Designing a nanobody against a stress-response A/B barrel protein

The surface this nanobody covers combines helix, strand and loop, with exposed hydrophobic side chains lying beside charged ones. It belongs to a stress-response A/B barrel domain-containing protein from Chara braunii, and the sequence shown may be just one domain. All structures and binding effects here are computed, and none has been tested experimentally.

Target sequence: MLRHVALLEMKDGTPDSAVAGILTELESLKRTLPAEVKLVNYTFGQDAGLVPSGNAHVAVVADFEDEDGYRAYQSNAEHQAIIKNFIIPHLRKLTTSQFIIKA

Starting nanobody: EVQLVESGGGLVQAGGSLRLSCAASGFTVSDYVMTWYRQAPGKEREWVAAILSNGRTYYADSVKGRFTISRDNSKNTVYLQMNSLKPEDTAVYYCNVNIRLRGESDKDYWGQGTQVTVSS

Predicted starting complex, target first:
């Protein structure tokens, strides 16, 4: 199983409605991603505010059966549209990692 | 000190090409989202293209397939290759980064802009 983690640092002054919009679009994407993505788990959320500073503002965790699923996710048109229209306008920095999880 | 310096603008005939450069100093371009914007006279500044820290690129619908954003980390420079230029691409083009300096709020940094004029 392949786990993909994305951490989004938003620009200061990004309105709460913009962050909520990102989460709403990701919920929609969770329902519409095609079977070729081989999605096992898809979890995302706003930072819980447990530390004073330094955390990313949004985290996305996606699990795929294999690398082909991950590549289908990355090239997916709805996913790309969300990044372009909802994330990029507010994004300061993106940090990602992909790693193997053994059952 | 964070600085961005755009260059490579000019006058070009419709269908022509230009390559814009954004030389950056005071930070590493590959650590941040680097973005090109443009502003036509009397219009709001609009997003054109972005390159993310992981190297992925995104484009406004109006330029997709014609423009390519890239970077050269050894020169700390971001590029915008503009092909198949149209009169509606006429604008001042700006490079942008948003950075949080230690102990401060984040800040948008803009270059001075470079004029692109596309004649019919």

Residues are numbered sequentially along each chain, not by an antibody scheme. Every substitution is in the binder, and each variant is made from the running best, initially the starting nanobody.

1. Does predicted binding go up, go down or stay flat with N98L/R100I? Down, sharply. In the binder's CDR3, N98 rests against target K11 and R92, while R100 forms a salt bridge with target D12. The variant has no reliable pose, perhaps because hydrophobic side chains suit this charged patch poorly.

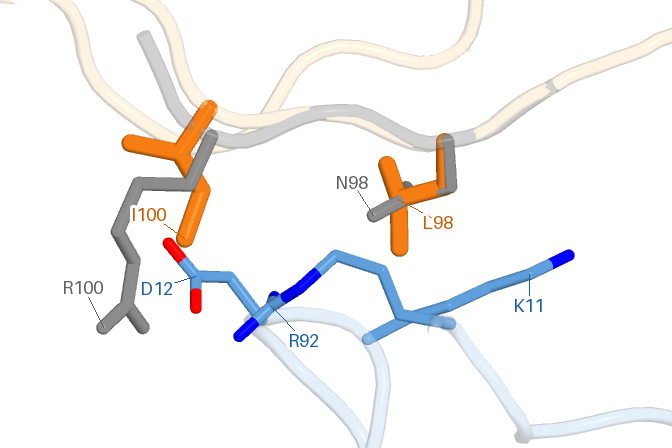
N98L/R100I overlaid on the earlier pose near target K11, D12 and R92, with old side chains gray, new ones orange and target residues blue. The close-ups each come from a single predicted structure, whose polar contacts are dashed; the text counts only contacts that most of the models share.

2. Does S53L/N96S improve predicted binding? No, it weakens it. Binder S53, in CDR2, hydrogen-bonds to the backbone of target L94, which a leucine side chain cannot do. Binder N96, in CDR3, has no steady target contact. The variant's placement is uncertain, and either substitution could be responsible.

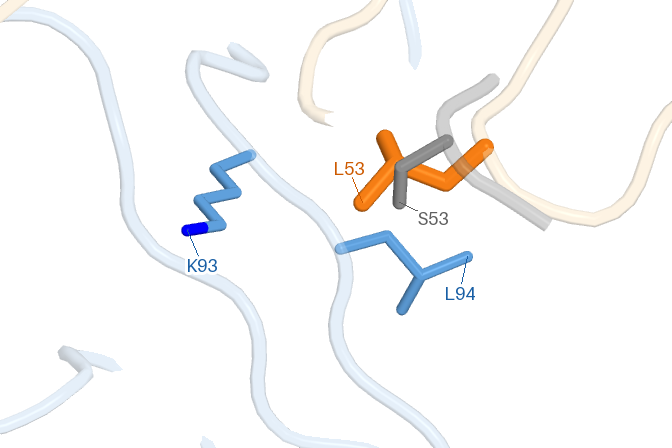
S53L near target K93 and L94.

3. Would L52F/S105P/D106S be expected to bind less well than the running best? No, better, and all three substitutions are carried forward. In CDR2, F52 keeps leucine's contacts with target I88, L91 and L94 and also reaches I83. In CDR3, S106 gives up a salt bridge with target R92, but keeps the backbone hydrogen bonds with target D12, adds another hydrogen bond and removes a negative charge beside it. P105, like the serine before it, only grazes D12. Fuller packing and less repulsion may both help.

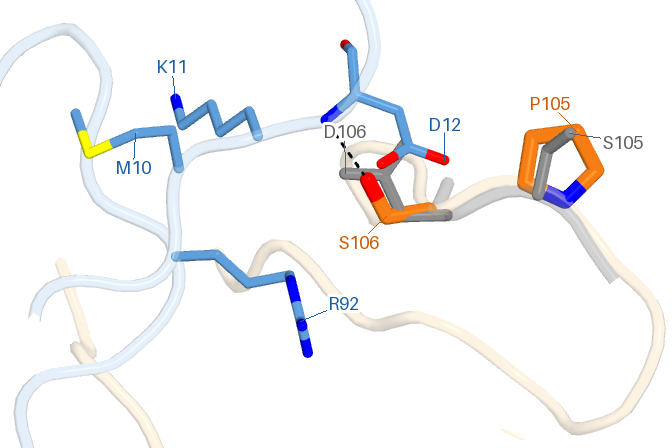
D106S and S105P near target K11, D12 and R92.

4. Up, down or flat: what is predicted for S53I/P105D? Far down, with no dependable pose. Isoleucine removes the hydroxyl that bonds to target L94, and aspartate introduces a negative charge near target D12. Either could be costly.

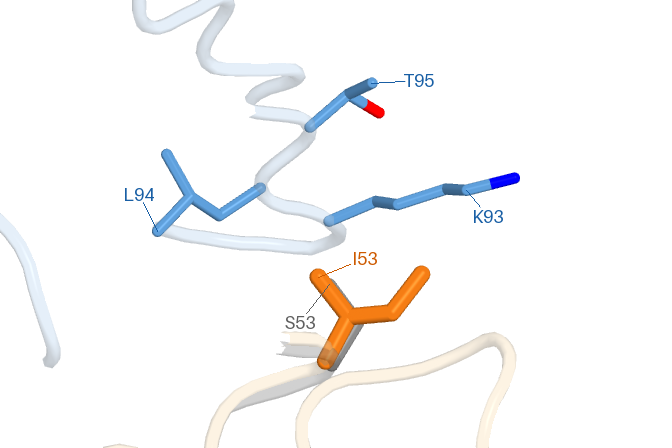
S53I overlaid on the earlier pose near target K93, L94 and T95.

5. Is S53P/N54S/Y59S predicted to bind better? No, much worse, and it cannot be placed with confidence. In CDR2, N54 only brushes target L94 and T96, and Y59 brushes target K84. Proline removes the S53 hydroxyl and may distort the loop, though its effect is not isolated.

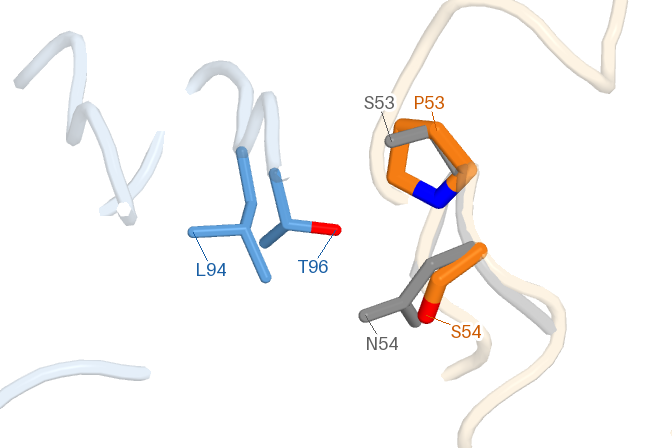
N54S and S53P overlaid on the earlier pose near target L94 and T96.

6. Should D108S bind less well than the running best? Yes, far less well in the prediction, with no settled pose. Binder D108, in CDR3, forms a salt bridge with target K11, which neutral serine cannot replace. As this is the only substitution, the charge pair probably helps anchor the loop.

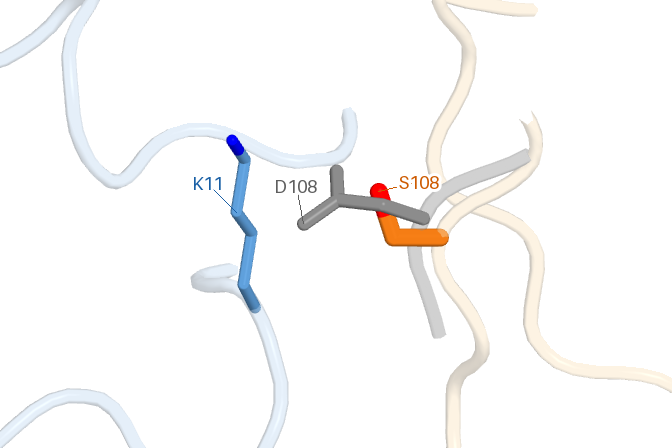
D108S overlaid on the earlier pose near target K11.

7. Which way does P105S/S106P move predicted binding? Down, and the pose becomes uncertain. Binder S106 holds target D12 through backbone and side-chain hydrogen bonds. Proline has neither a backbone NH nor a hydroxyl, a plausible cause, although losing P105 may also matter.

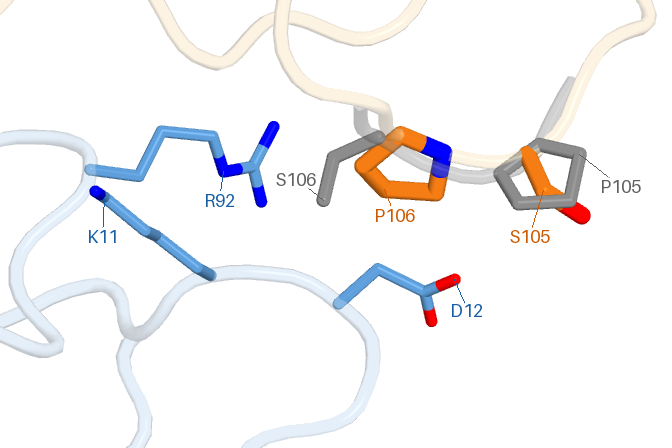
S106P and P105S near target K11, D12 and R92.

8. Does V33I/Y58W strengthen predicted binding? Yes, greatly, and it becomes the running best. In CDR2, W58 lies against target Q80, I83, K84 and I88, as tyrosine does, and its larger ring may cover this largely helical patch better. In CDR1, I33 keeps valine's contact with target L91 but not R92. Binder F52 loses target I83, R56 moves off target Q74, and S53 loses its hydrogen bond to L94, so that bond appears dispensable. The contacts alone do not explain so large a gain.

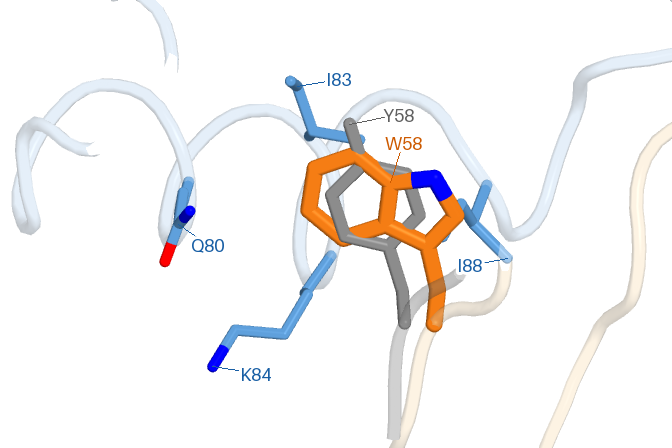
Y58W against target Q80, I83, K84 and I88.

9. Would R56E/Y59K be expected to bind less well? Yes. Both CDR2 positions touch the target only lightly before and after, 56 near Q74 and 59 near K84, and binder I33 even gains a contact with target K93. Lysine near K84 may be repelled, but the contacts do not establish a cause.

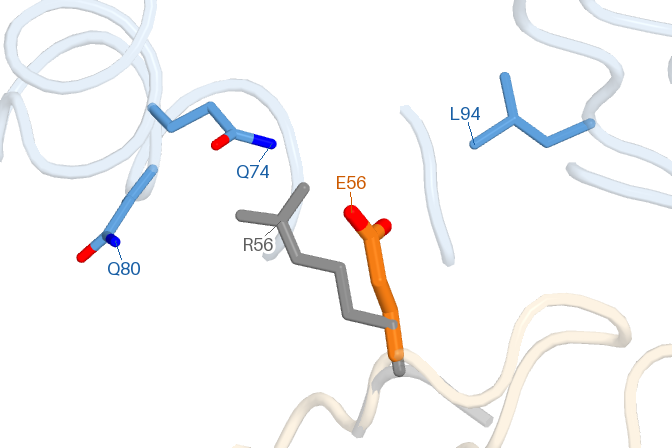
R56E near target Q74, Q80 and L94.

10. Is predicted binding up, down or flat for Y59F/D108N? Down by a wide margin, with no reliable pose. Y59F removes a hydroxyl at the interface's edge, while D108N keeps aspartate's shape but removes the charge that pairs with target K11. Together with D108S, this suggests that polarity alone is insufficient at 108.

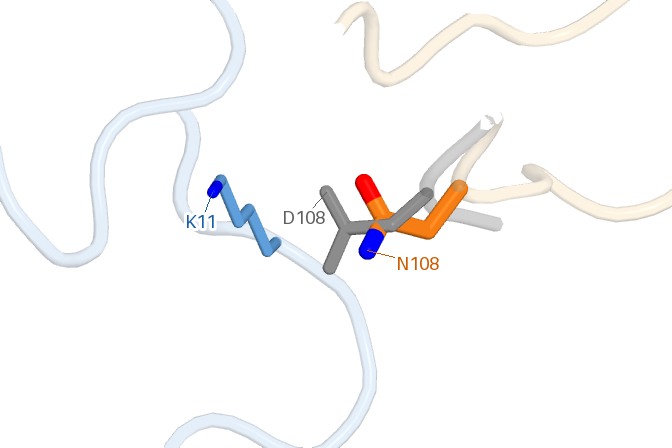
D108N overlaid on the earlier pose near target K11.

11. Is R102P predicted to bind better? Yes, and it is kept. Neither arginine nor proline at this CDR3 position makes steady contact with the target, so the effect seems indirect. Proline may stiffen the loop in a useful shape.

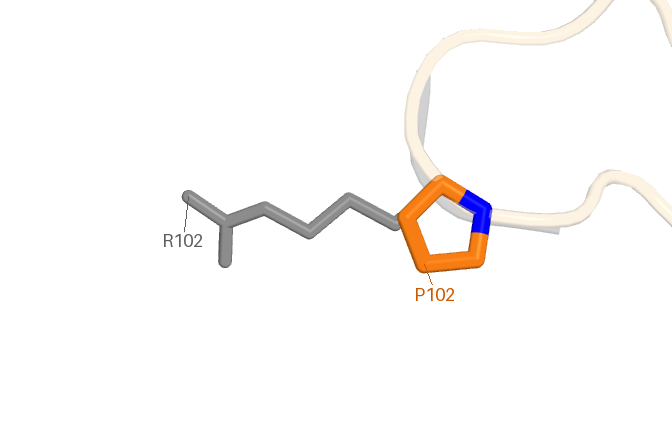
R102P, with no target residue close enough to be drawn.

12. Would R100N/S106N fall below the running best in predicted binding? Yes, far below, with no trustworthy pose. Both binder residues engage target D12. Asparagine cannot make the R100 salt bridge and may crowd the space S106 occupies, but the two effects cannot be separated.

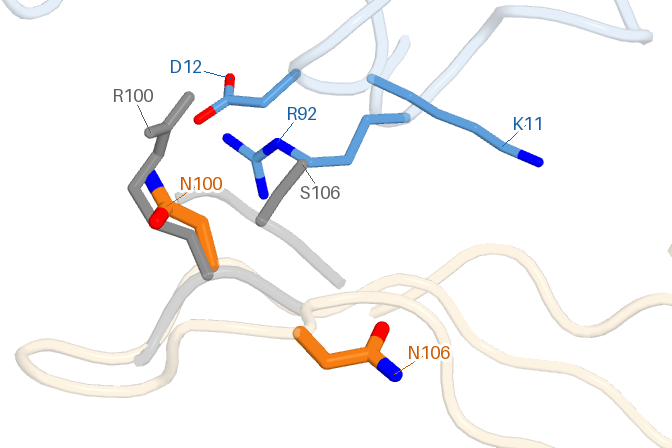
S106N and R100N overlaid on the earlier pose near target K11, D12 and R92.

13. Up, down or flat: how does N98L alone affect predicted binding? Steeply down, again without a firm pose. Leucine is close to asparagine in size, so the spot beside target K11 and R92 probably needs a polar group. This substitution could account for the first variant's loss, leaving the effect of R100I unknown.

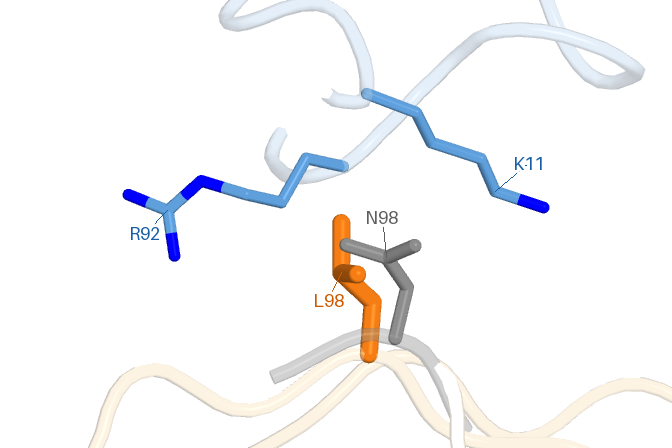
N98L near target K11 and R92.

14. Does F52L improve predicted binding? No, it lowers it, and F52 stays. Phenylalanine spans target I88, L91 and L94, whereas leucine now reaches only L94. Binder W58 also loses contact with target K84. The aromatic ring appears to fill this hydrophobic patch better.

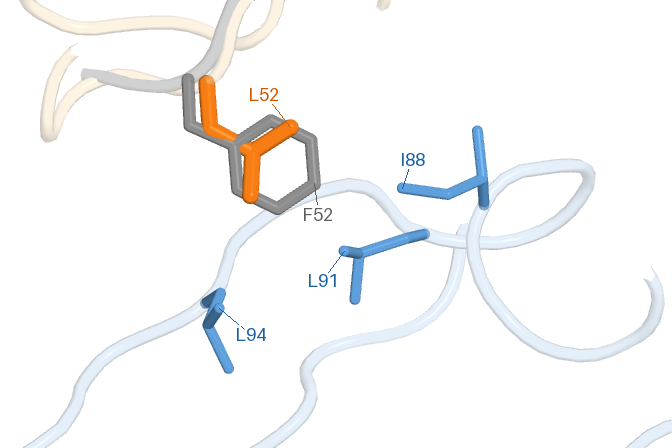
F52L near target I88, L91 and L94.

15. Is W58Y expected to bind less well than the running best? Yes, so W58 stays. Tyrosine keeps target I83 and I88 but loses Q80 and K84, although binder R56 regains contact with target Q74. This reversal supports a contribution from tryptophan's broader ring to the V33I/Y58W gain.

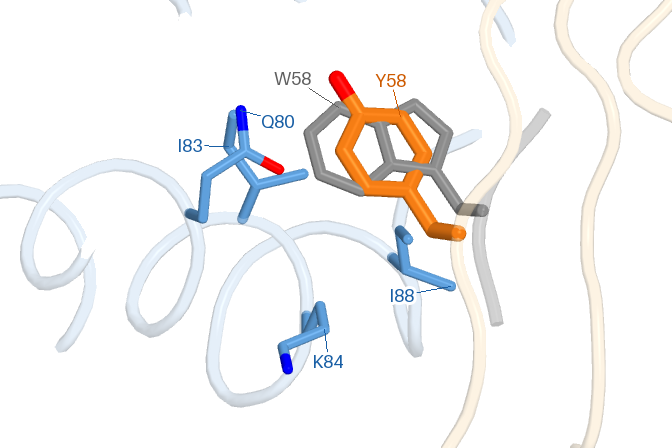
W58Y near target Q80, I83, K84 and I88.

16. Which way does predicted binding go with Y32N/Y59E? Up, and both substitutions are kept. Position 32, in CDR1, has no steady target contact either way. E59, like tyrosine, only skims target K84, though its negative charge may suit that neighbor. Elsewhere, binder R56 gains a hydrogen bond to the backbone of target Q74, and R100 gains a salt bridge with target E9. The benefit may be indirect and cannot be assigned to either substitution.

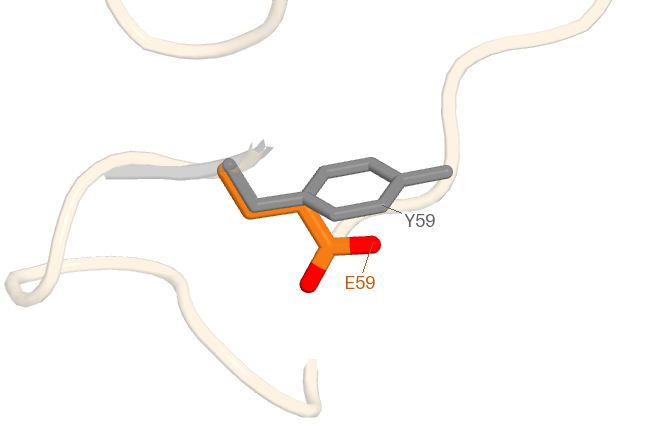
Y59E, with no target residue close enough to be drawn.

The best design overall carries Y32N/V33I/L52F/Y58W/Y59E/R102P/S105P/D106S. It has a confidently modeled interface and is predicted to bind far better than the starting nanobody.

Final nanobody: EVQLVESGGGLVQAGGSLRLSCAASGFTVSDNIMTWYRQAPGKEREWVAAIFSNGRTWEADSVKGRFTISRDNSKNTVYLQMNSLKPEDTAVYYCNVNIRLPGEPSKDYWGQGTQVTVSS

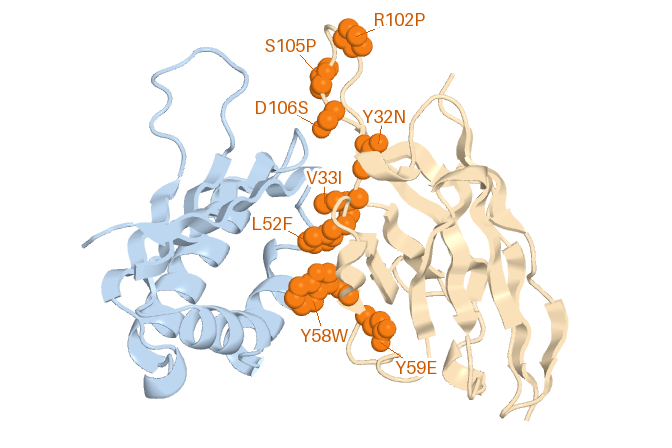
The final complex, with the target pale blue, the binder pale orange and side chains that differ from the start as orange spheres.

On this target, the predictions favor large aromatic side chains over the hydrophobic surface: binder F52 on target I88, L91 and L94, and W58 on target Q80, I83, K84 and I88. Binder I33 adds packing on target L91, R92 and K93. In the framework, W47 rests on target K84 and I88 and D61 pairs with K84, though neither is varied here.

At the charged patch, the predictions favor polar and complementary partners: binder N98 beside target K11 and R92, acidic D108 for K11, basic R100 for E9 and D12, and small S106 hydrogen-bonded to D12. Proline at 102 helps without steady target contact.

The clearest things to avoid are leucine at 98, loss of the charge at 108, and the smaller leucine at 52 or tyrosine at 58. Replacing S53, R100 or S106 also looks unfavorable, but that evidence comes only from combined substitutions.